Researcher: The target is a histidine phosphatase family protein from Erysipelotrichales.

Target sequence: MNIFIVRHGETEWNRIGLVQGRADNPLNENGILACKQLQTLFDQKEFQALIMSPLRRTIHTGLILTENAIVEDYRLDPRIIEKDFGISDGKPIEERHLNYPNGHAPGEESYKLVRKRMITAFKSYVKRYDKDILVISHGAAIAALMKEVSPEFDRTFVRLKNNSLTVLDGKTLEVKAFDLIGDEAAQWMKDNYK

Starting minibinder sequence: MKAILYVRYNKTSGSQIFIFKFIDSDKNYNVFLRKDGSLKIKLNAVGEDGDIEALKLDKKNEKEAKKVAELVEEYSKKDLSVLVAFIEVEV

Modelled complex:
Amino acid sequence: MNIFIVRHGETEWNRIGLVQGRADNPLNENGILACKQLQTLFDQKEFQALIMSPLRRTIHTGLILTENAIVEDYRLDPRIIEKDFGISDGKPIEERHLNYPNGHAPGEESYKLVRKRMITAFKSYVKRYDKDILVISHGAAIAALMKEVSPEFDRTFVRLKNNSLTVLDGKTLEVKAFDLIGDEAAQWMKDNYK
Amino acid sequence: MKAILYVRYNKTSGSQIFIFKFIDSDKNYNVFLRKDGSLKIKLNAVGEDGDIEALKLDKKNEKEAKKVAELVEEYSKKDLSVLVAFIEVEV
């Protein structure tokens, strides 16, 4: 069985380059269209659960993606919410890099805590589920998870793409695919998922 | 209590899913309106271990669950496919 992980679709703050943590921004028009395009990967697929971060951008993404899928259960999981960026939330990404190069802005959640809550959530999914699941989460949160499940992972070079697909083995959490979009994601699904 | 309501059709099952995400709480109602018109109502919250936990529908939440069912009936009659990703409602 597999754990399918999708980063939510584009928001306006993504488009204009603002730090986006806990602010509850909706998908923009391009983000909705991209989710509808990605939806075809999941047509008639079966998921034991659709698990979503409790932010509207992730919930909206998950519901669009699964409109033509078979979903046994829907869950909101606050443990997979985006990293809290504290006072940097809503500021230009470059401003955070200049003012807080080590990521210690006031109110900013530690990366270690994000890693801990993400791996805790995913280990609980391994225990609870024995069929495929779909998980909708966020860029920094997924990158934190990747460091836990693949220790050689170098997050300093990773910006996960909106709507990207990552796939983990549902028993071992071994990475099967990472940050795939468009035709690469479609090809992976065709080759590995029937 | 205020919630954000998300609604989508599942074209494969012919049912609708209604998610009531409460603004000031970590609980949510998930309501399946089945093709035959029956409802399945689930109340979920975060448990002590941080995992998702189903709560029993009992006398403590009976009024709330009834309001949720009424909102499902109201919004099931609307075409929401093009209107809103979310709708703020009072539960």
């Amino acid at each position: 069985m597999n754990i399918f992980i999708v980063r939510h679709g584009e928001t306006e703050w993504n488009r204009i380059g603002l730090v986006q943590g806990r602010a509850d921004n909706p998908l923009n028009e391009n983000g909705i269209l991209a989710c509808k395009q990605l939806q075809t990967l999941f047509d008639q697929k079966e998921f034991q659960a659709l698990i979503m971060s409790p932010l509207r951008r992730t919930i909206h993404t998950g519901l669009i993606l699964t409109e033509n899928a078979i979903v046994e259960d829907y869950r909101l999981d606050p443990r997979i919410i985006e990293k809290d960026f504290g006072i940097s939330d809503g500021k230009p990404i470059e401003e955070r890099h200049l003012n807080y190069p080590n990521g210690h802005a006031p109110g900013e959640e530690s990366y270690k805590l994000v890693r801990k809550r993400m791996i805790t959530a995913f280990k609980s999914y391994v225990k609870r589920y024995d069929k495929d699941i779909l998980v909708i989460s966020h860029g920094a949160a997924i990158a934190a998870l990747m460091k836990e499940v693949s220790p050689e992972f170098d997050r300093t070079f990773v910006r996960l793409k909106n709507n990207s697909l990552t796939v983990l083995d549902g028993k071992t959490l071994e990475v099967k695919a990472f940050d795939l979009i468009g035709d690469e994601a479609a090809q992976w699904m065709k080759d590995n998922y029937k | 209590m205020k919630a954000i309501l998300y609604v989508r059709y599942n074209k494969t099952s012919g049912s609708q899913i209604f998610i009531f995400k409460f603004i000031d709480s970590d609980k949510n109602y998930n309501v399946f309106l089945r093709k035959d018109g029956s409802l399945k109502i689930k109340l979920n919250a975060v448990g002590e271990d941080g995992d998702i936990e189903a709560l029993k529908l009992d006398k403590k939440n009976e009024k709330e669950a009834k309001k949720v069912a009424e909102l499902v009936e109201e919004y099931s009659k609307k075409d929401l496919s093009v209107l809103v990703a979310f709708i703020e409602v009072e539960v």

Modeller: All structures and outcomes here are computed predictions, not measurements, and real binding may differ.

Researcher: The first step changes binder Ile52 to Asp. This strand residue rests against target Arg75, Leu76 and Asp77, and its backbone hydrogen bonds to Arg128. What happens?

Modeller: The change is predicted to impair binding, so the starting design remains the incumbent. Asp52 makes only a backbone hydrogen bond to target Arg75. A short, charged side chain probably cannot replace the nonpolar packing.

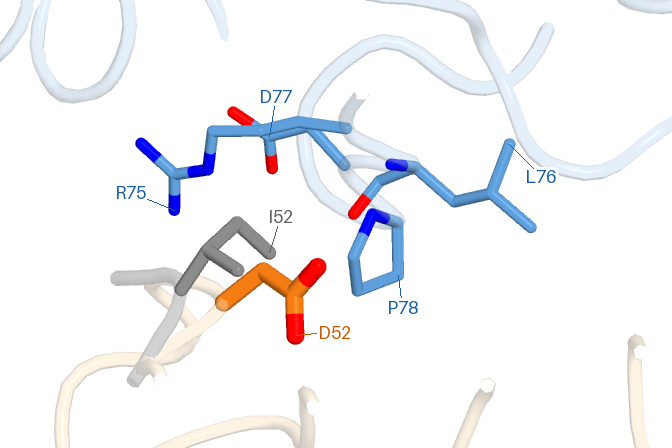
Binder Ile52 to Asp, with the old side chain gray, the new one orange, and target Arg75, Leu76, Asp77 and Pro78 blue. Throughout, dashed lines are the polar contacts of just the one model drawn; some don't hold up in repeat predictions, and the text doesn't count them.

Researcher: And binder Ile52 to Leu, starting from those same contacts?

Modeller: The calculation strongly favors it, making it the incumbent. Leu52 keeps those contacts except target Leu76, while binder Asn44 and the backbone of binder Glu53 now engage target Arg75. Leucine branches farther from the backbone, which may let its neighbors settle closer.

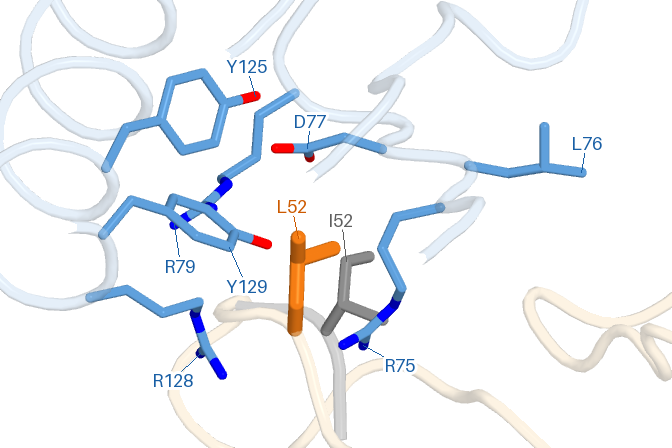
Binder Ile52 to Leu, with target Arg75, Leu76, Asp77 and Arg128.

Researcher: Binder Asp51 forms salt bridges with target Arg79 and Arg128. How does Asp51 to Met fare?

Modeller: It is strongly disfavored. Methionine lies against target Ile51 and Tyr125, but the salt bridges disappear, and binder Asn44 and Glu53 release target Arg75. Nonpolar contact seems a poor exchange for charge pairing here.

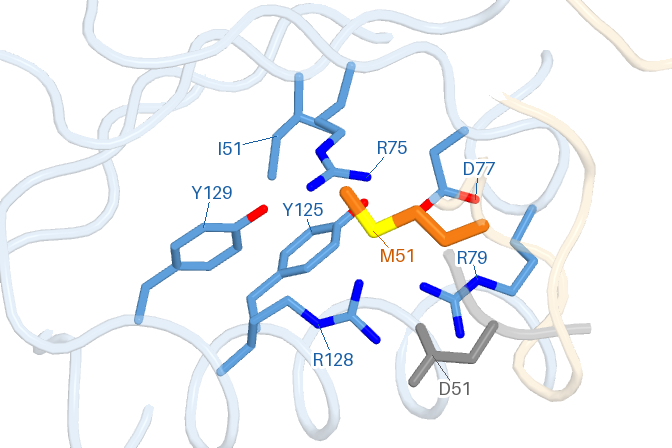
Binder Asp51 to Met, with target Ile51, Arg79, Tyr125 and Arg128.

Researcher: What about binder Asn44 to Glu? The asparagine sits against target Arg75.

Modeller: Predicted binding is greatly impaired. Glu44 only grazes the target, binder Val46 leaves target Pro78, and binder Leu52 stops packing against target Arg75. Binder Asp51 gains a salt bridge to that arginine but also approaches the like-charged target Asp77. The longer, acidic side chain may unsettle the whole patch.

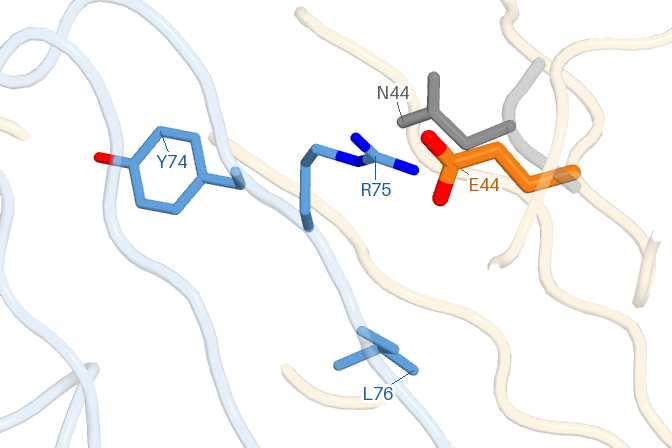
Binder Asn44 to Glu, with target Tyr74, Arg75 and Leu76.

Researcher: In the second strand, binder Ile19 touches target Leu63. What does Ile19 to Arg do?

Modeller: The calculation strongly disfavors it. No reliable bound arrangement emerges, so new contacts cannot be described. A long, charged side chain plausibly fits badly against this nonpolar surface.

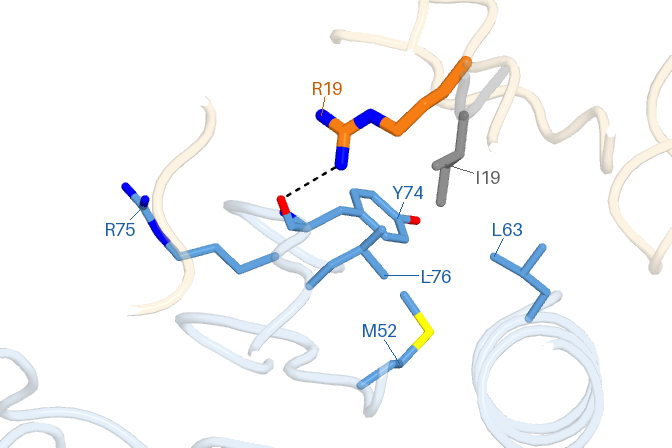
Binder Ile19 to Arg, with target Met52, Leu63 and Tyr74.

Researcher: This step pairs binder Lys11 to Arg with Lys21 to Tyr. Lys11 touches target Glu67 and Asn68, bonding backbone to backbone with Glu67, while Lys21 lies against target Pro54 and Leu76. The result?

Modeller: Together they are strongly disfavored. The binder's placement is too uncertain for contacts to explain why, and neither change can be blamed alone.

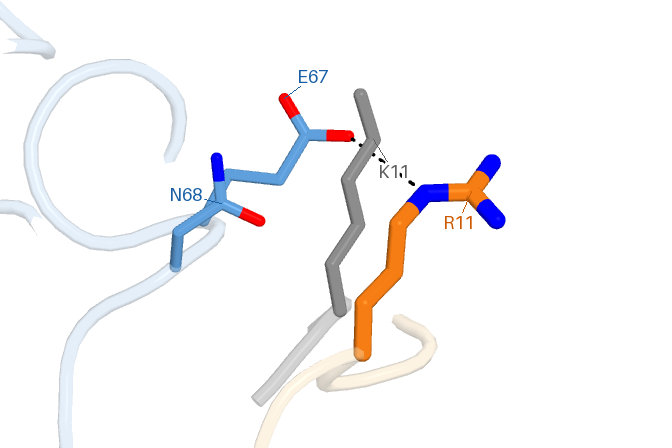
Binder Lys11 to Arg, with target Glu67 and Asn68.

Researcher: What of binder Asn28 to Tyr with Gly50 to Trp? Asn28 touches target Leu76, and the Gly50 backbone hydrogen bonds to target Arg79.

Modeller: The pair is predicted to impair binding greatly. Tyr28 contacts target Arg75 and Leu76, bonding to the latter's backbone, and Trp50 leans on target Arg79. However, binder Asp51 loses its salt bridges, which may outweigh those gains.

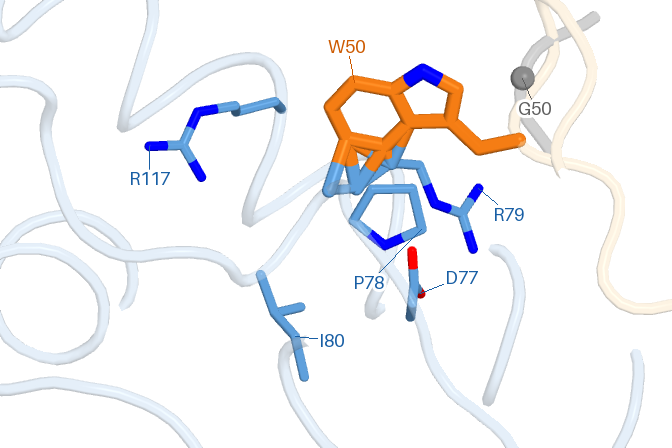
Binder Gly50 to Trp, with target Asp77, Pro78 and Arg79.

Researcher: And binder Gly50 to Trp alone, at that same spot beside target Arg79?

Modeller: It too is strongly disfavored, so the Leu52 design stays the incumbent. Trp50 finds no lasting contact, and binder Asn44 and Leu52 lose their packing. Tryptophan is enough to do harm, probably because its bulk displaces this edge of the sheet.

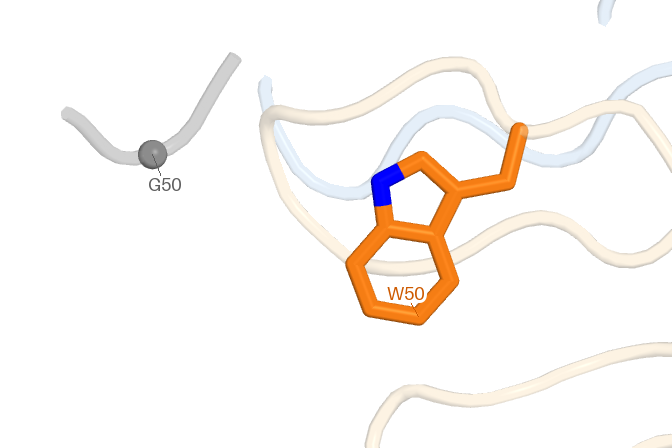
Binder Gly50 to Trp, with the old binder laid onto the new pose and no target residue near enough to draw.

Researcher: Binder Phe86, in a loop, rests on target Arg56. How about Phe86 to Gly?

Modeller: This is predicted to improve binding and joins Leu52 in the incumbent. The glycine backbone hydrogen bonds to target Arg56, binder Ile19 meets target Tyr74, and binder Val84 meets target Leu63. Removing the ring may allow a closer fit nearby.

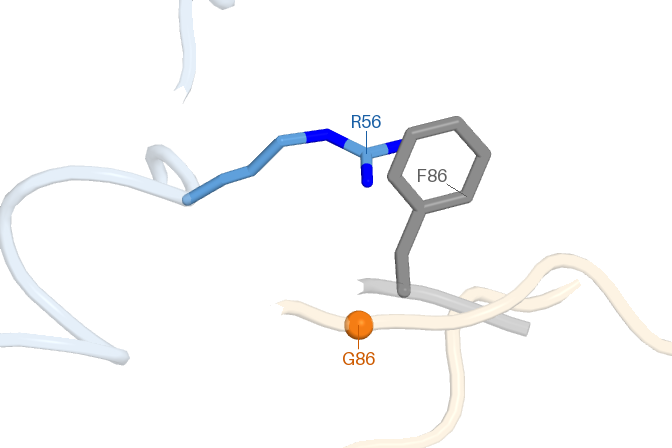
Binder Phe86 to Gly, with target Arg56.

Researcher: Next come binder Tyr9 to Lys and Ala54 to Thr. The old residues only brush target Glu67 and Arg75, respectively. What follows?

Modeller: The calculation favors the pair, and both enter the incumbent. Lys9 still hardly reaches Glu67, while Thr54 hydrogen bonds to Arg75. Binder Arg8 trades its salt bridge with target Glu67 for hydrogen bonds to target Leu63 and Thr66, though binder Asn10 and Thr12 lose some contact. The new hydroxyl may help, but its effect is not isolated.

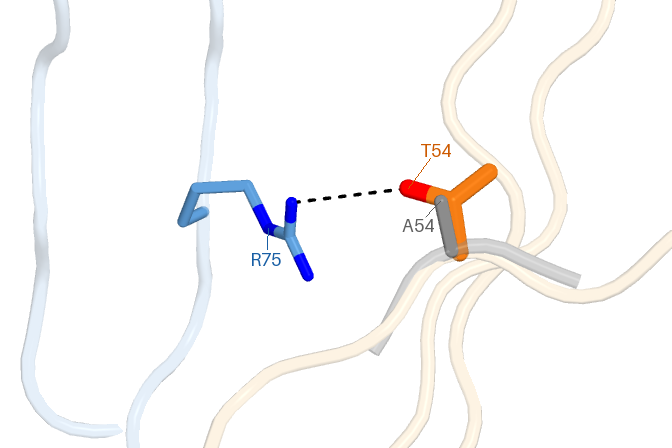
Binder Ala54 to Thr, with target Arg75.

Researcher: What about the reversal, binder Lys9 to Tyr, alongside Thr12 to Gln? Lys9 skims target Glu67, and Thr12 hydrogen bonds to target Gln44.

Modeller: That combination is disfavored. Tyr9 stays peripheral, while Gln12 leaves Gln44 to bond with target Asn68 and lie along its loop. Binder Arg8 loses its bond to the target Leu63 backbone. Threonine's shorter reach may suit this site, although either change could be responsible.

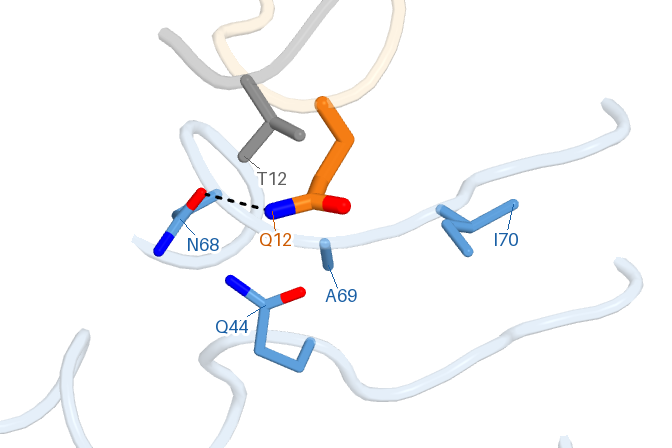
Binder Thr12 to Gln, with target Gln44, Asn68, Ala69 and Ile70.

Researcher: Binder Asp51 still pairs with target Arg79 and Arg128. What does Asp51 to Trp give?

Modeller: It is predicted to impair binding. The ring lies against target Ser124 and Arg128, but the salt bridges go, as does the backbone bond from binder Glu53 to target Arg75. As with methionine, the missing negative charge is the likely cost.

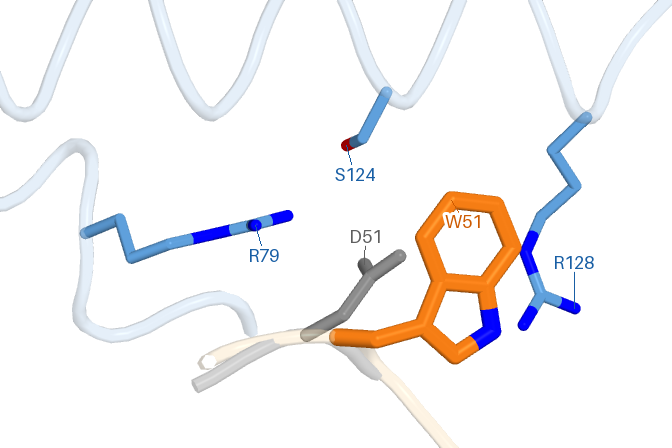
Binder Asp51 to Trp, with target Arg79, Ser124 and Arg128.

Researcher: How do binder Asn10 to Tyr and Gly50 to Gln fare together? Asn10 hydrogen bonds to the target backbone at Glu67 and Ala69, and Gly50 now scarcely meets target Arg79.

Modeller: They are strongly disfavored by the calculation. Tyr10 turns to target Tyr74, Gln50 has no stable partner, and binder Lys11 loses its backbone bond to target Glu67. A looser hold on that target loop could explain it, as could a side chain at position 50.

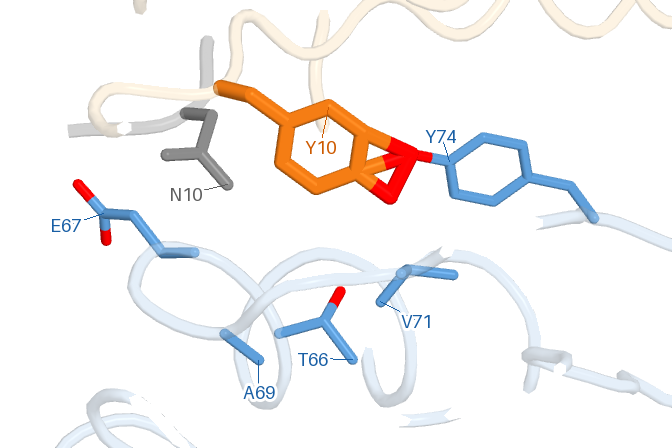
Binder Asn10 to Tyr, with target Glu67, Ala69 and Tyr74.

Researcher: Consider binder Tyr6 to Ile with Arg8 to His. Tyr6 covers target Arg56 and Ile59. Arg8 lies along target Leu63 and Glu67 and hydrogen bonds to Leu63, Thr66 and Tyr74. What is expected?

Modeller: Binding is predicted to be impaired. Ile6 reaches only Ile59, and His8 keeps the packing without the hydrogen bonds. Both replacements may be too short, though their effects cannot be separated.

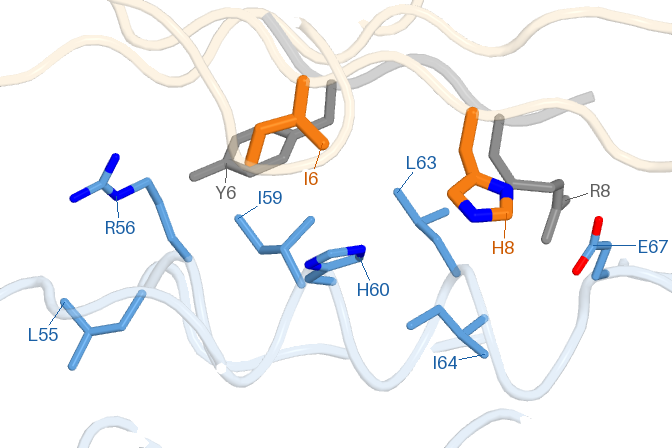
Binder Tyr6 to Ile and Arg8 to His, with target Arg56, Ile59, Leu63 and Glu67.

Researcher: And binder Asn28 to Ile, where the asparagine touches target Leu76?

Modeller: The calculation strongly disfavors it, and the incumbent stands. Ile28 still touches Leu76, so local contacts do not explain the result. Elsewhere, binder Arg8 loses its bonds to target Leu63 and Thr66, perhaps through a shift in the binder's position.

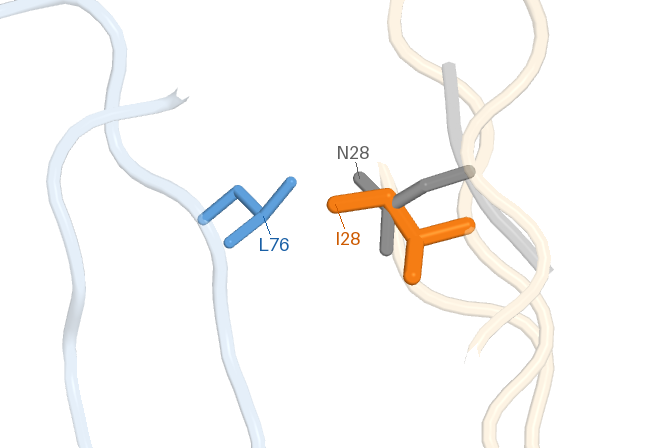
Binder Asn28 to Ile, with target Leu76.

Researcher: Which design ranks highest overall?

Modeller: The binder carrying Tyr9 to Lys, Ile52 to Leu, Ala54 to Thr and Phe86 to Gly. It is strongly favored over the start, and its interface is predicted with confidence.

Its sequence: MKAILYVRKNKTSGSQIFIFKFIDSDKNYNVFLRKDGSLKIKLNAVGEDGDLETLKLDKKNEKEAKKVAELVEEYSKKDLSVLVAGIEVEV

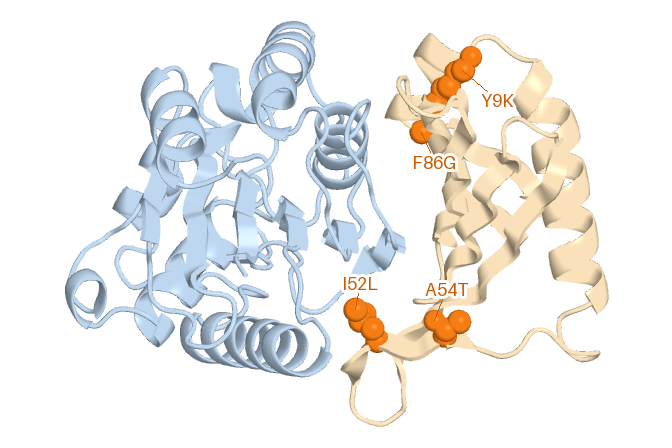
The whole complex, with the target pale blue, the binder pale orange and side chains that differ from the start as orange spheres.

Researcher: What does this target want from a binder?

Modeller: Around target Arg75, Arg79 and Arg128, the predictions favor a binder with acidic Asp51 for salt bridges, nonpolar Leu52 for packing, and neutral Asn44. Binder Thr54 adds a hydrogen bond, though it is favored only as part of a pair.

Along the target's helix and loop from Arg56 to Ala69, they favor keeping the binder's aromatic Tyr6 and hydrogen-bonding Arg8, Asn10, Lys11 and Thr12, all on evidence from paired changes. They also prefer the binder's nonpolar Ile19 by target Tyr74, small polar Asn28 by target Leu76, and glycine at binder positions 50 and 86.

In the binder, the predictions argue against acids at 44 and 52, arginine at 19, isoleucine at 28, bulk at 50, and trading the charge at 51 for nonpolar contact.